# A nanobody against a bacterial BON domain-containing protein

Target sequence: MAVDDKLINVRVDQIFVRRGVDTTKLNYSTAKGSVTITGFLKGRSKTAEPKSNTDMKQIDYMIRKIPNVKGVVWNLQNWRKDGATWKKIMSAKEQFGEGG

Starting nanobody, numbered sequentially along the chain, as is the target: QVQLQESGGGLVQPGGSLRLSCAASGLTSGYYRMSWYRQAPGKERELVATTISSTDFIQYADSVKGRFTISRDNAKNTVSLQMNSLKPEDTAVYYCNLRLFLDDNNARYWGQGTQVTVSS

Predicted starting complex, target first:
Amino acid sequence: MAVDDKLINVRVDQIFVRRGVDTTKLNYSTAKGSVTITGFLKGRSKTAEPKSNTDMKQIDYMIRKIPNVKGVVWNLQNWRKDGATWKKIMSAKEQFGEGG
Amino acid sequence: QVQLQESGGGLVQPGGSLRLSCAASGLTSGYYRMSWYRQAPGKERELVATTISSTDFIQYADSVKGRFTISRDNAKNTVSLQMNSLKPEDTAVYYCNLRLFLDDNNARYWGQGTQVTVSS
Repeated sequence: MAVDDKLINVRVDQIFVRRGVDTTKLNYSTAKGSVTITGFLKGRSKTAEPKSNTDMKQIDYMIRKIPNVKGVVWNLQNWRKDGATWKKIMSAKEQFGEGG
Repeated sequence: QVQLQESGGGLVQPGGSLRLSCAASGLTSGYYRMSWYRQAPGKERELVATTISSTDFIQYADSVKGRFTISRDNAKNTVSLQMNSLKPEDTAVYYCNLRLFLDDNNARYWGQGTQVTVSS
């Protein structure tokens, strides 16, 4: 489908919005079905914020299920994938108690 | 260059109504999400309502469900927010936000904000 990459980005965005993620801190792009996600993965509220390996696996799974997605590359500043397990890492902003 | 023009803010009594509008110009893709955010003094900015141009997707903050309605005019690339049954806690600066989906990236734009004040 000739416009699939734009539609994939729309579907990725929709997944994040439905899960209560603060998308103003994320960027996601798709080239020929390869999705790249960068930035900070934060919730709009404390209860909405992804906190666990299970939360991250669920989000990753939902994105991979989007039609025509060929792969997902995550380049987050506050999470990394270490083998099969997701680990939250602290950014310089989080380490210094970002208060304004 | 994408530009957003907000209008419709003002002062209204509790129980009253206002309609906000945001028109987008300079769009280079028909794939975008337009949203209303708000920020009250001393509080973090919060998503109020959002809609995506190419879908029927709409989402509201729980605090405004049943009272606020977002609508979109695709021909004019304009989104509106009808705010009914307004409460003092709805007092905030309301911002229009646009996320433009391009082939291999997306871009984000913010309006200047419009003040909504709900007070006796």

All structures and outcomes here come from computational predictions of the interface, and none is measured.

## The CDRs along the target's helix and strand

The way I see it, S54N+R99F in the nanobody is a predicted loss for binding against the parent, the leading design at each step. In CDR3, R99 hydrogen-bonds to target Y28 and the backbone of target T23 and L26. Phenylalanine lies against D13 and Y28 but cannot make those bonds. In CDR2, N54 gives up serine's marginal touch on target V10. I suspect the arginine matters more, though the pair doesn't separate them.

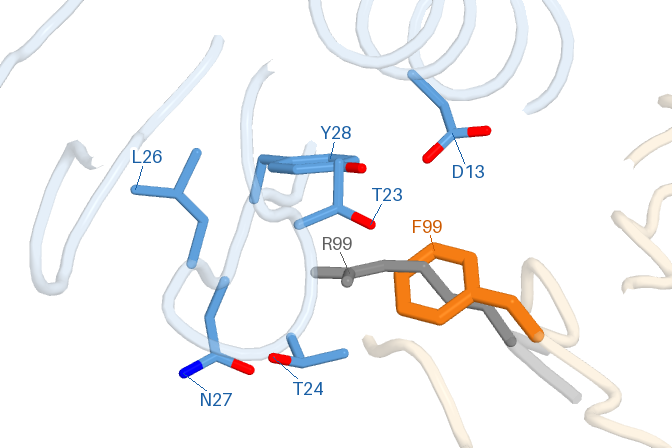
R99F near target D13, T23, L26 and Y28, with the old side chain gray, the new one orange and target residues blue. Each close-up shows one of several predicted models, with close polar atoms joined by dashes; the text counts only contacts that most of the models share.

The next candidate carries Y31L+F101G, and its predicted grip is greatly loosened. In the parent, Y31 of CDR1 covers target K6 and V10, while F101 of CDR3 covers N9, V10 and D13. Removing both rings probably strips too much cover from this helix, and the candidate cannot be placed reliably.

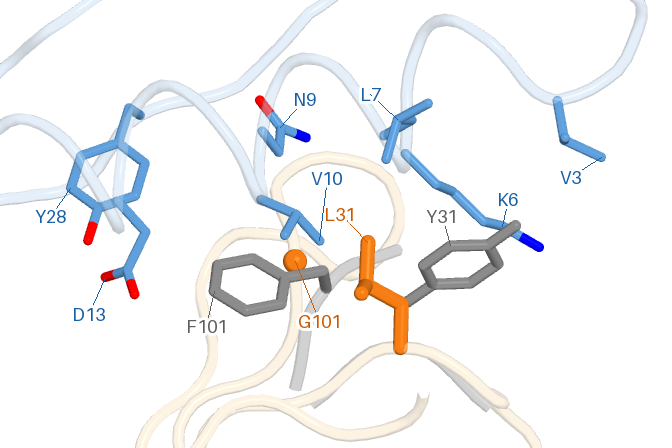
Y31L+F101G laid onto the parent's pose, near target K6, N9, V10 and D13.

Introducing I52A+R99Y decreases the computed affinity. I52 in CDR2 rests on target V10 and Q14, which alanine hardly reaches. Y99 meets D13 and Y28 as phenylalanine did, and its hydroxyl restores none of arginine's hydrogen bonds.

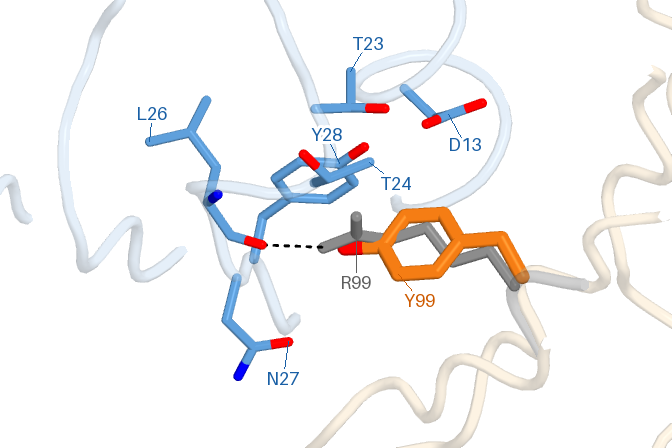
R99Y among target D13, T23, L26 and Y28.

With T55S+F101W, the model suggests binding would be compromised. Position 55 in CDR2 only skims the target helix either way. Tryptophan keeps phenylalanine's contacts and adds target Y28, but neighbouring L102 loses its backbone bond to target N9, and D103 fits less closely against target K6. The larger ring may nudge the loop out of place.

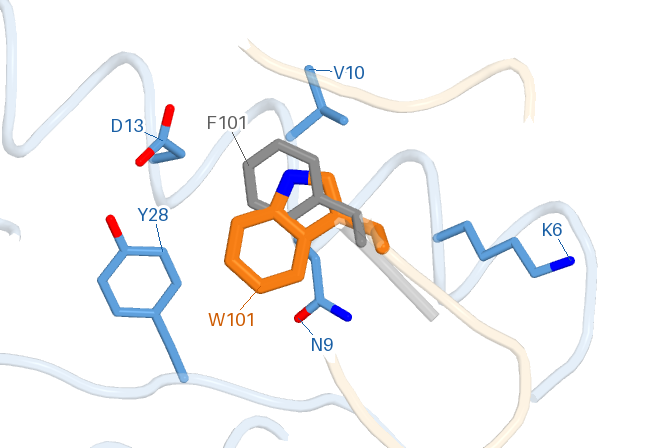
F101W beside target N9, V10, D13 and Y28.

I read S29N+R33K, both in CDR1, as a predicted loss. Lysine keeps R33's salt bridge to target D13 and hydrogen bond to T23, but loses the contact with V17. N29 settles against target K6, and new hydrogen bonds form elsewhere, so the contacts explain the result only partly.

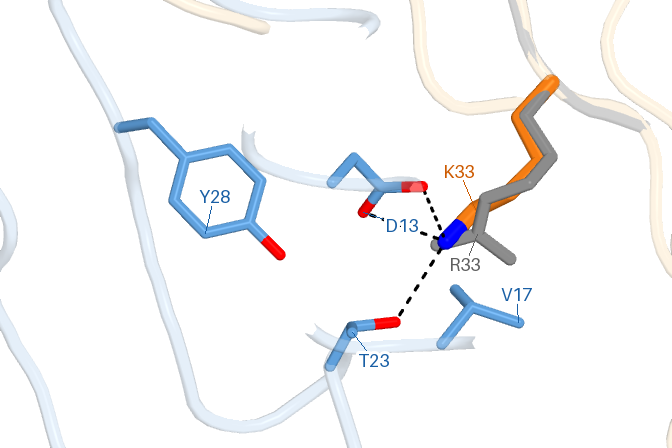
R33K with target D13, V17 and T23.

CDR3 is altered by D103S+N106T, and the modelled grip tightens. S103 gives up aspartate's salt bridge to target K6, while its backbone bonds to N9 and to the backbone of T30. T106 keeps the bond to target Y28's backbone, adds one to N27 and nestles against N9 and Y28. A closer fit along the strand seems to outweigh an exposed ion pair. Both substitutions enter the parent.

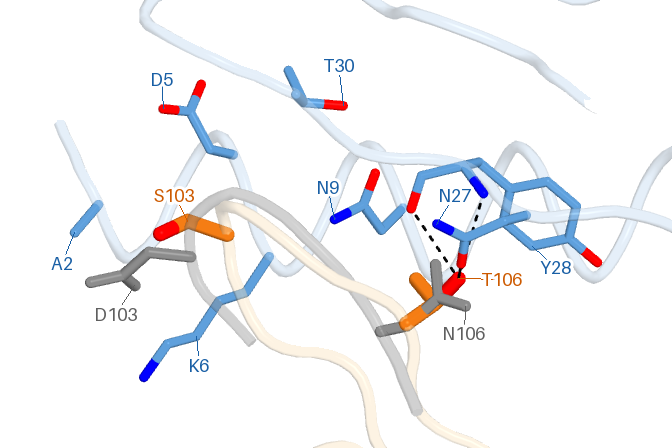
D103S+N106T near target K6, N9, N27, Y28 and T30.

## CDR3 at the target's T23–T24 loop

Introducing R99V+R108N sharply lowers the predicted affinity. Valine is short and nonpolar, and holds none of R99's contacts with the target's loop and strand. N108 only brushes target T24, where R108 lay close and bonded to the backbone. Both changes withdraw side chains from the same region.

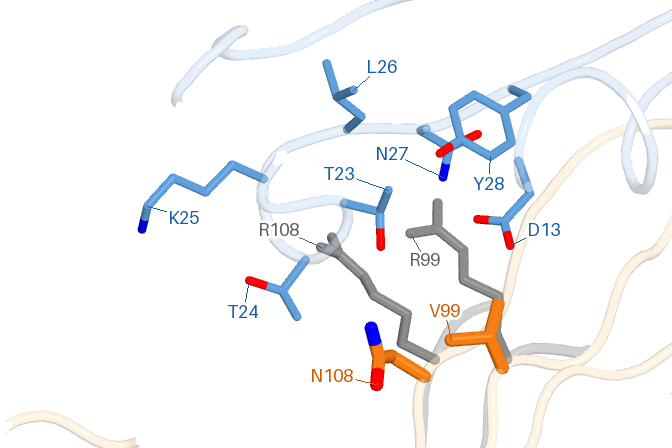
R99V+R108N around target T23, T24, L26 and Y28.

If L100A+R108N were made, binding would be expected to suffer. N108 again lets go of target T24, and nanobody R33 loosens against D13 and V17, although R99 gains a salt bridge to D13. Neither residue at 100 steadily touches the target, so any effect there is probably indirect, perhaps through the shape of CDR3.

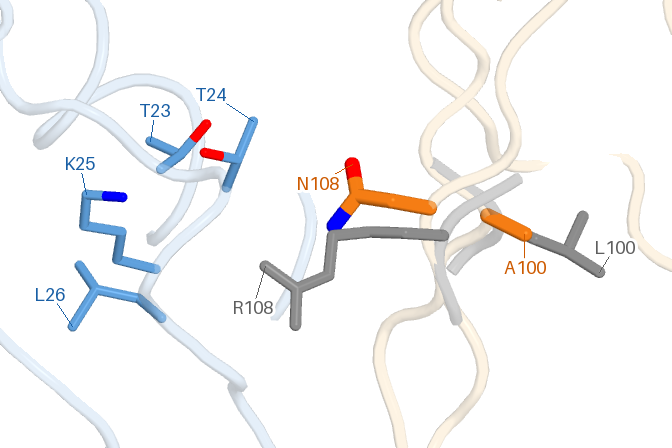
L100A+R108N with target T23 to L26.

R108D alone is, as I see it, a predicted gain, and it joins the parent. Aspartate also gives up the hold on target T24, so that hold is dispensable. Elsewhere, Y31 now bonds to target D4 and R99 forms a salt bridge with D13, while some packing is lost. The previous candidate had that bridge too, so it cannot be the whole explanation. Negative charge may suit the neighbourhood of R99 or target K25, though the contacts don't establish this.

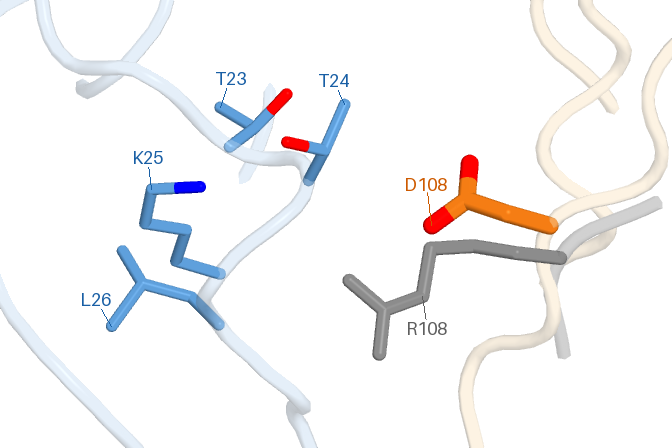
R108D beside target T23, T24 and K25.

## The rim and centre of the interface

The nanobody next takes S54V+N105R, and its computed grip is tightened. V54 grazes L7 and V10 on the target helix, a plausible home for a nonpolar side chain, and nearby T55 gains a hydrogen bond to target Q14. In CDR3, R105 trades asparagine's bond to target N27 for light contact along N27 to S29. These contacts don't reveal which substitution helps, and both are carried forward.

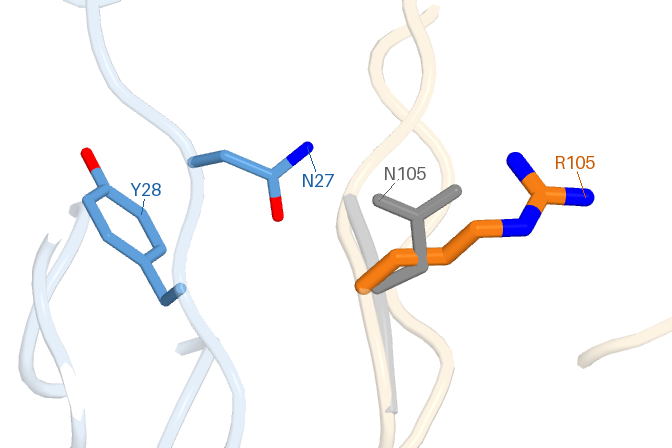
N105R near target N27 and Y28.

Introducing R99H by itself greatly decreases the predicted affinity. The parent's arginine pairs with target D13 while bonding to Y28 and the backbone of T23 and L26, tying helix, loop and strand together. Histidine, shorter and mostly neutral, just grazes this site. Here the cost belongs to position 99 alone.

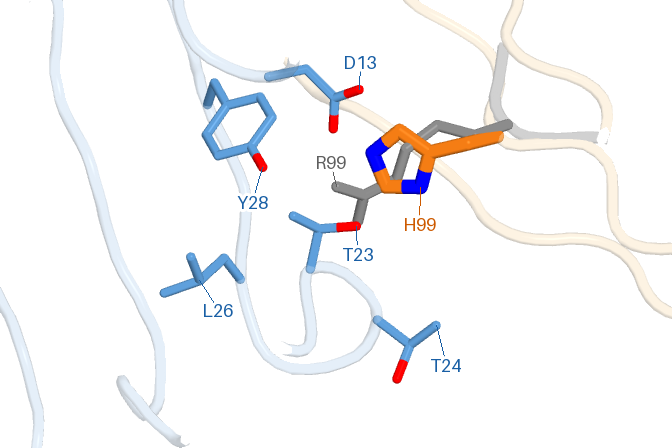
R99H among target D13, T23, L26 and Y28.

Making R105N+D108E would probably compromise binding, according to the model. The restored N105 touches the target strand only lightly, as arginine did. E108 keeps the negative charge and reaches target T24 more fully, without rescuing the pair. The contacts offer no clear reason for the decline.

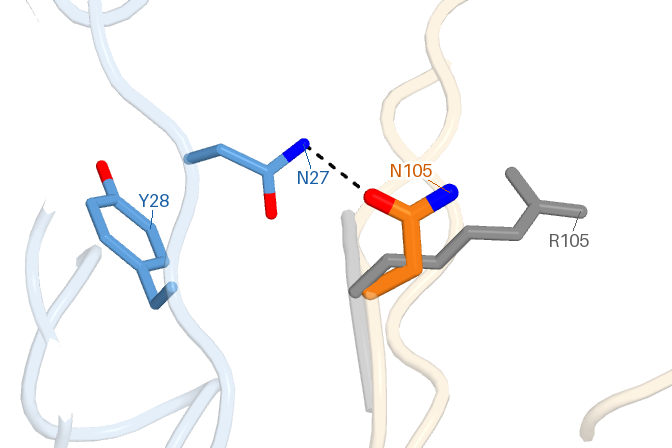
R105N beside target N27 and Y28.

To my eye, F101I+T106Y is a large predicted loss. Isoleucine still meets target N9, V10 and D13 but misses Y28, which the parent's F101 now reaches. Y106 lies on target N27 and Y28 and bonds to the backbone of L26, while R99 loses its own bond there. The bulky tyrosine may be competing with the arginine.

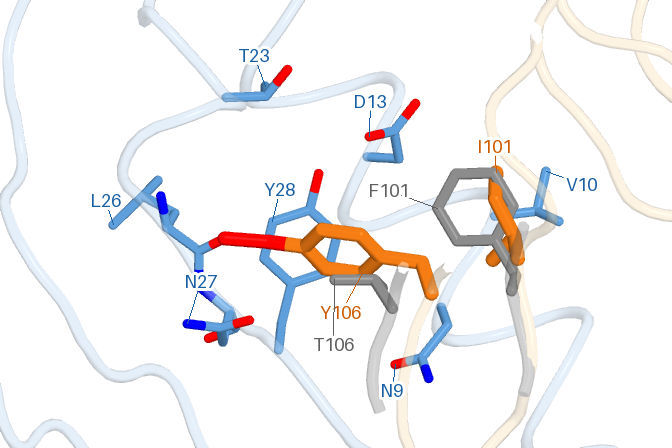
F101I+T106Y with target N9, V10, D13, L26, N27 and Y28.

The parent is altered by R99F alone, and its modelled grip is much loosened. The ring rests against target T23 and Y28 but supplies neither the salt bridge to D13 nor the hydrogen bonds. Filling this space is apparently not enough, which supports my suspicion about the first candidate.

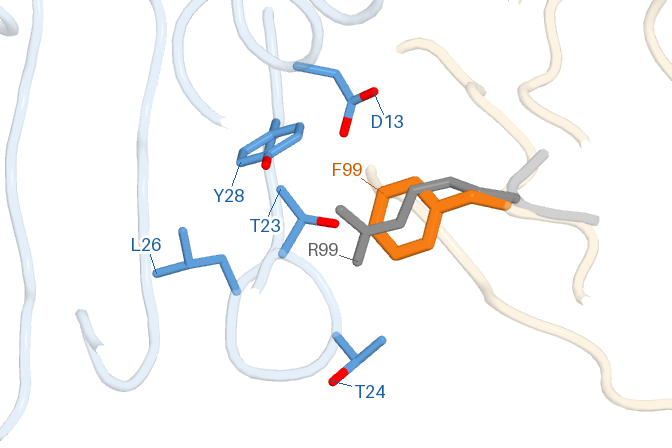
R99F among target D13, T23, L26 and Y28.

Introducing I52E+R99S cuts the predicted affinity steeply. No trustworthy bound arrangement emerges, so I can only reason from the parent. Glutamate would put a charge where I52 covers hydrophobic target V10, and serine is too short to span R99's site.

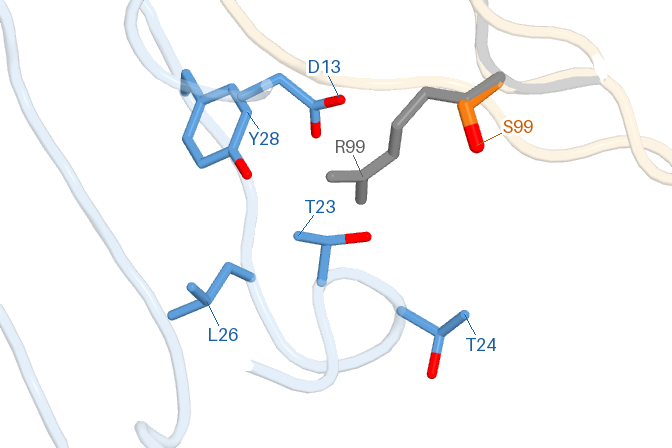
R99S laid onto the parent's pose, near target D13, T23, L26 and Y28.

With R99T+S103A, binding would be expected to weaken. Threonine makes no lasting contact in place of arginine, and CDR2 loses some hold on target V10 and Q14. A103 retains serine's backbone bonds to target N9 and T30, so those need no hydroxyl, and position 99 is the likelier cause.

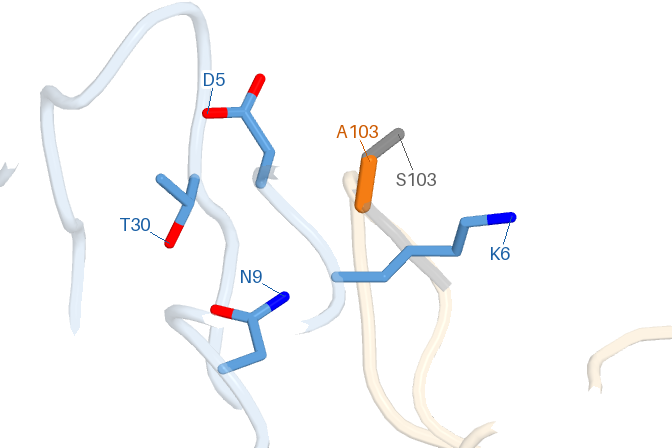
S103A near target K6, N9 and T30.

## The complex and what the target wants

The best design carries S54V+D103S+N105R+N106T+R108D. It is predicted to bind far better than the starting nanobody, with a confidently modelled interface.

Its sequence: QVQLQESGGGLVQPGGSLRLSCAASGLTSGYYRMSWYRQAPGKERELVATTISVTDFIQYADSVKGRFTISRDNAKNTVSLQMNSLKPEDTAVYYCNLRLFLSDRTADYWGQGTQVTVSS

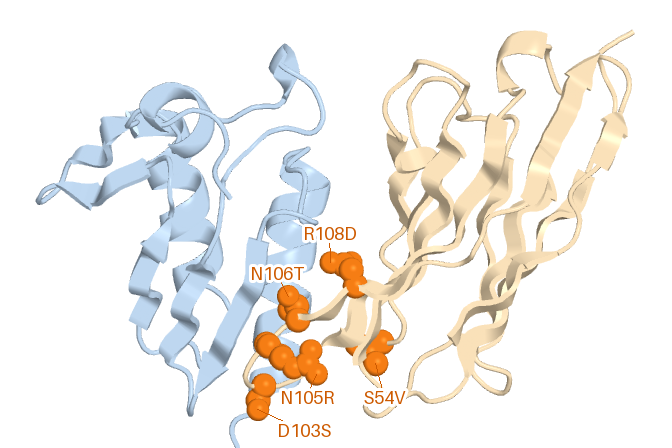
The whole complex, with the target pale blue, the nanobody pale orange and side chains that differ from the start as orange spheres.

Above all, the predictions favor arginine at nanobody position 99, with the reach, charge and hydrogen-bond donors to join target D13 to T23, L26 and Y28. Every candidate replacing it fares worse, and the single substitutions to histidine and phenylalanine fare much worse.

Along the target helix, they favor aromatic Y31 and F101 and hydrophobic I52 around V10, with R33 meeting D13 and V17, though all were changed only in pairs. F57 against target Q14, V17 and R18, and L47 and Q59 at target R44, also carry the interface but were never varied.

Along the strand, the models prefer small residues at 103 and 106, where the CDR3 backbone bonds to the target. At the rim they favor aspartate over arginine at 108, and V54 together with R105. They argue against shrinking or charging the cover over V10, putting bulkier rings at 101 or 106, and chasing extra contact with T24 for its own sake.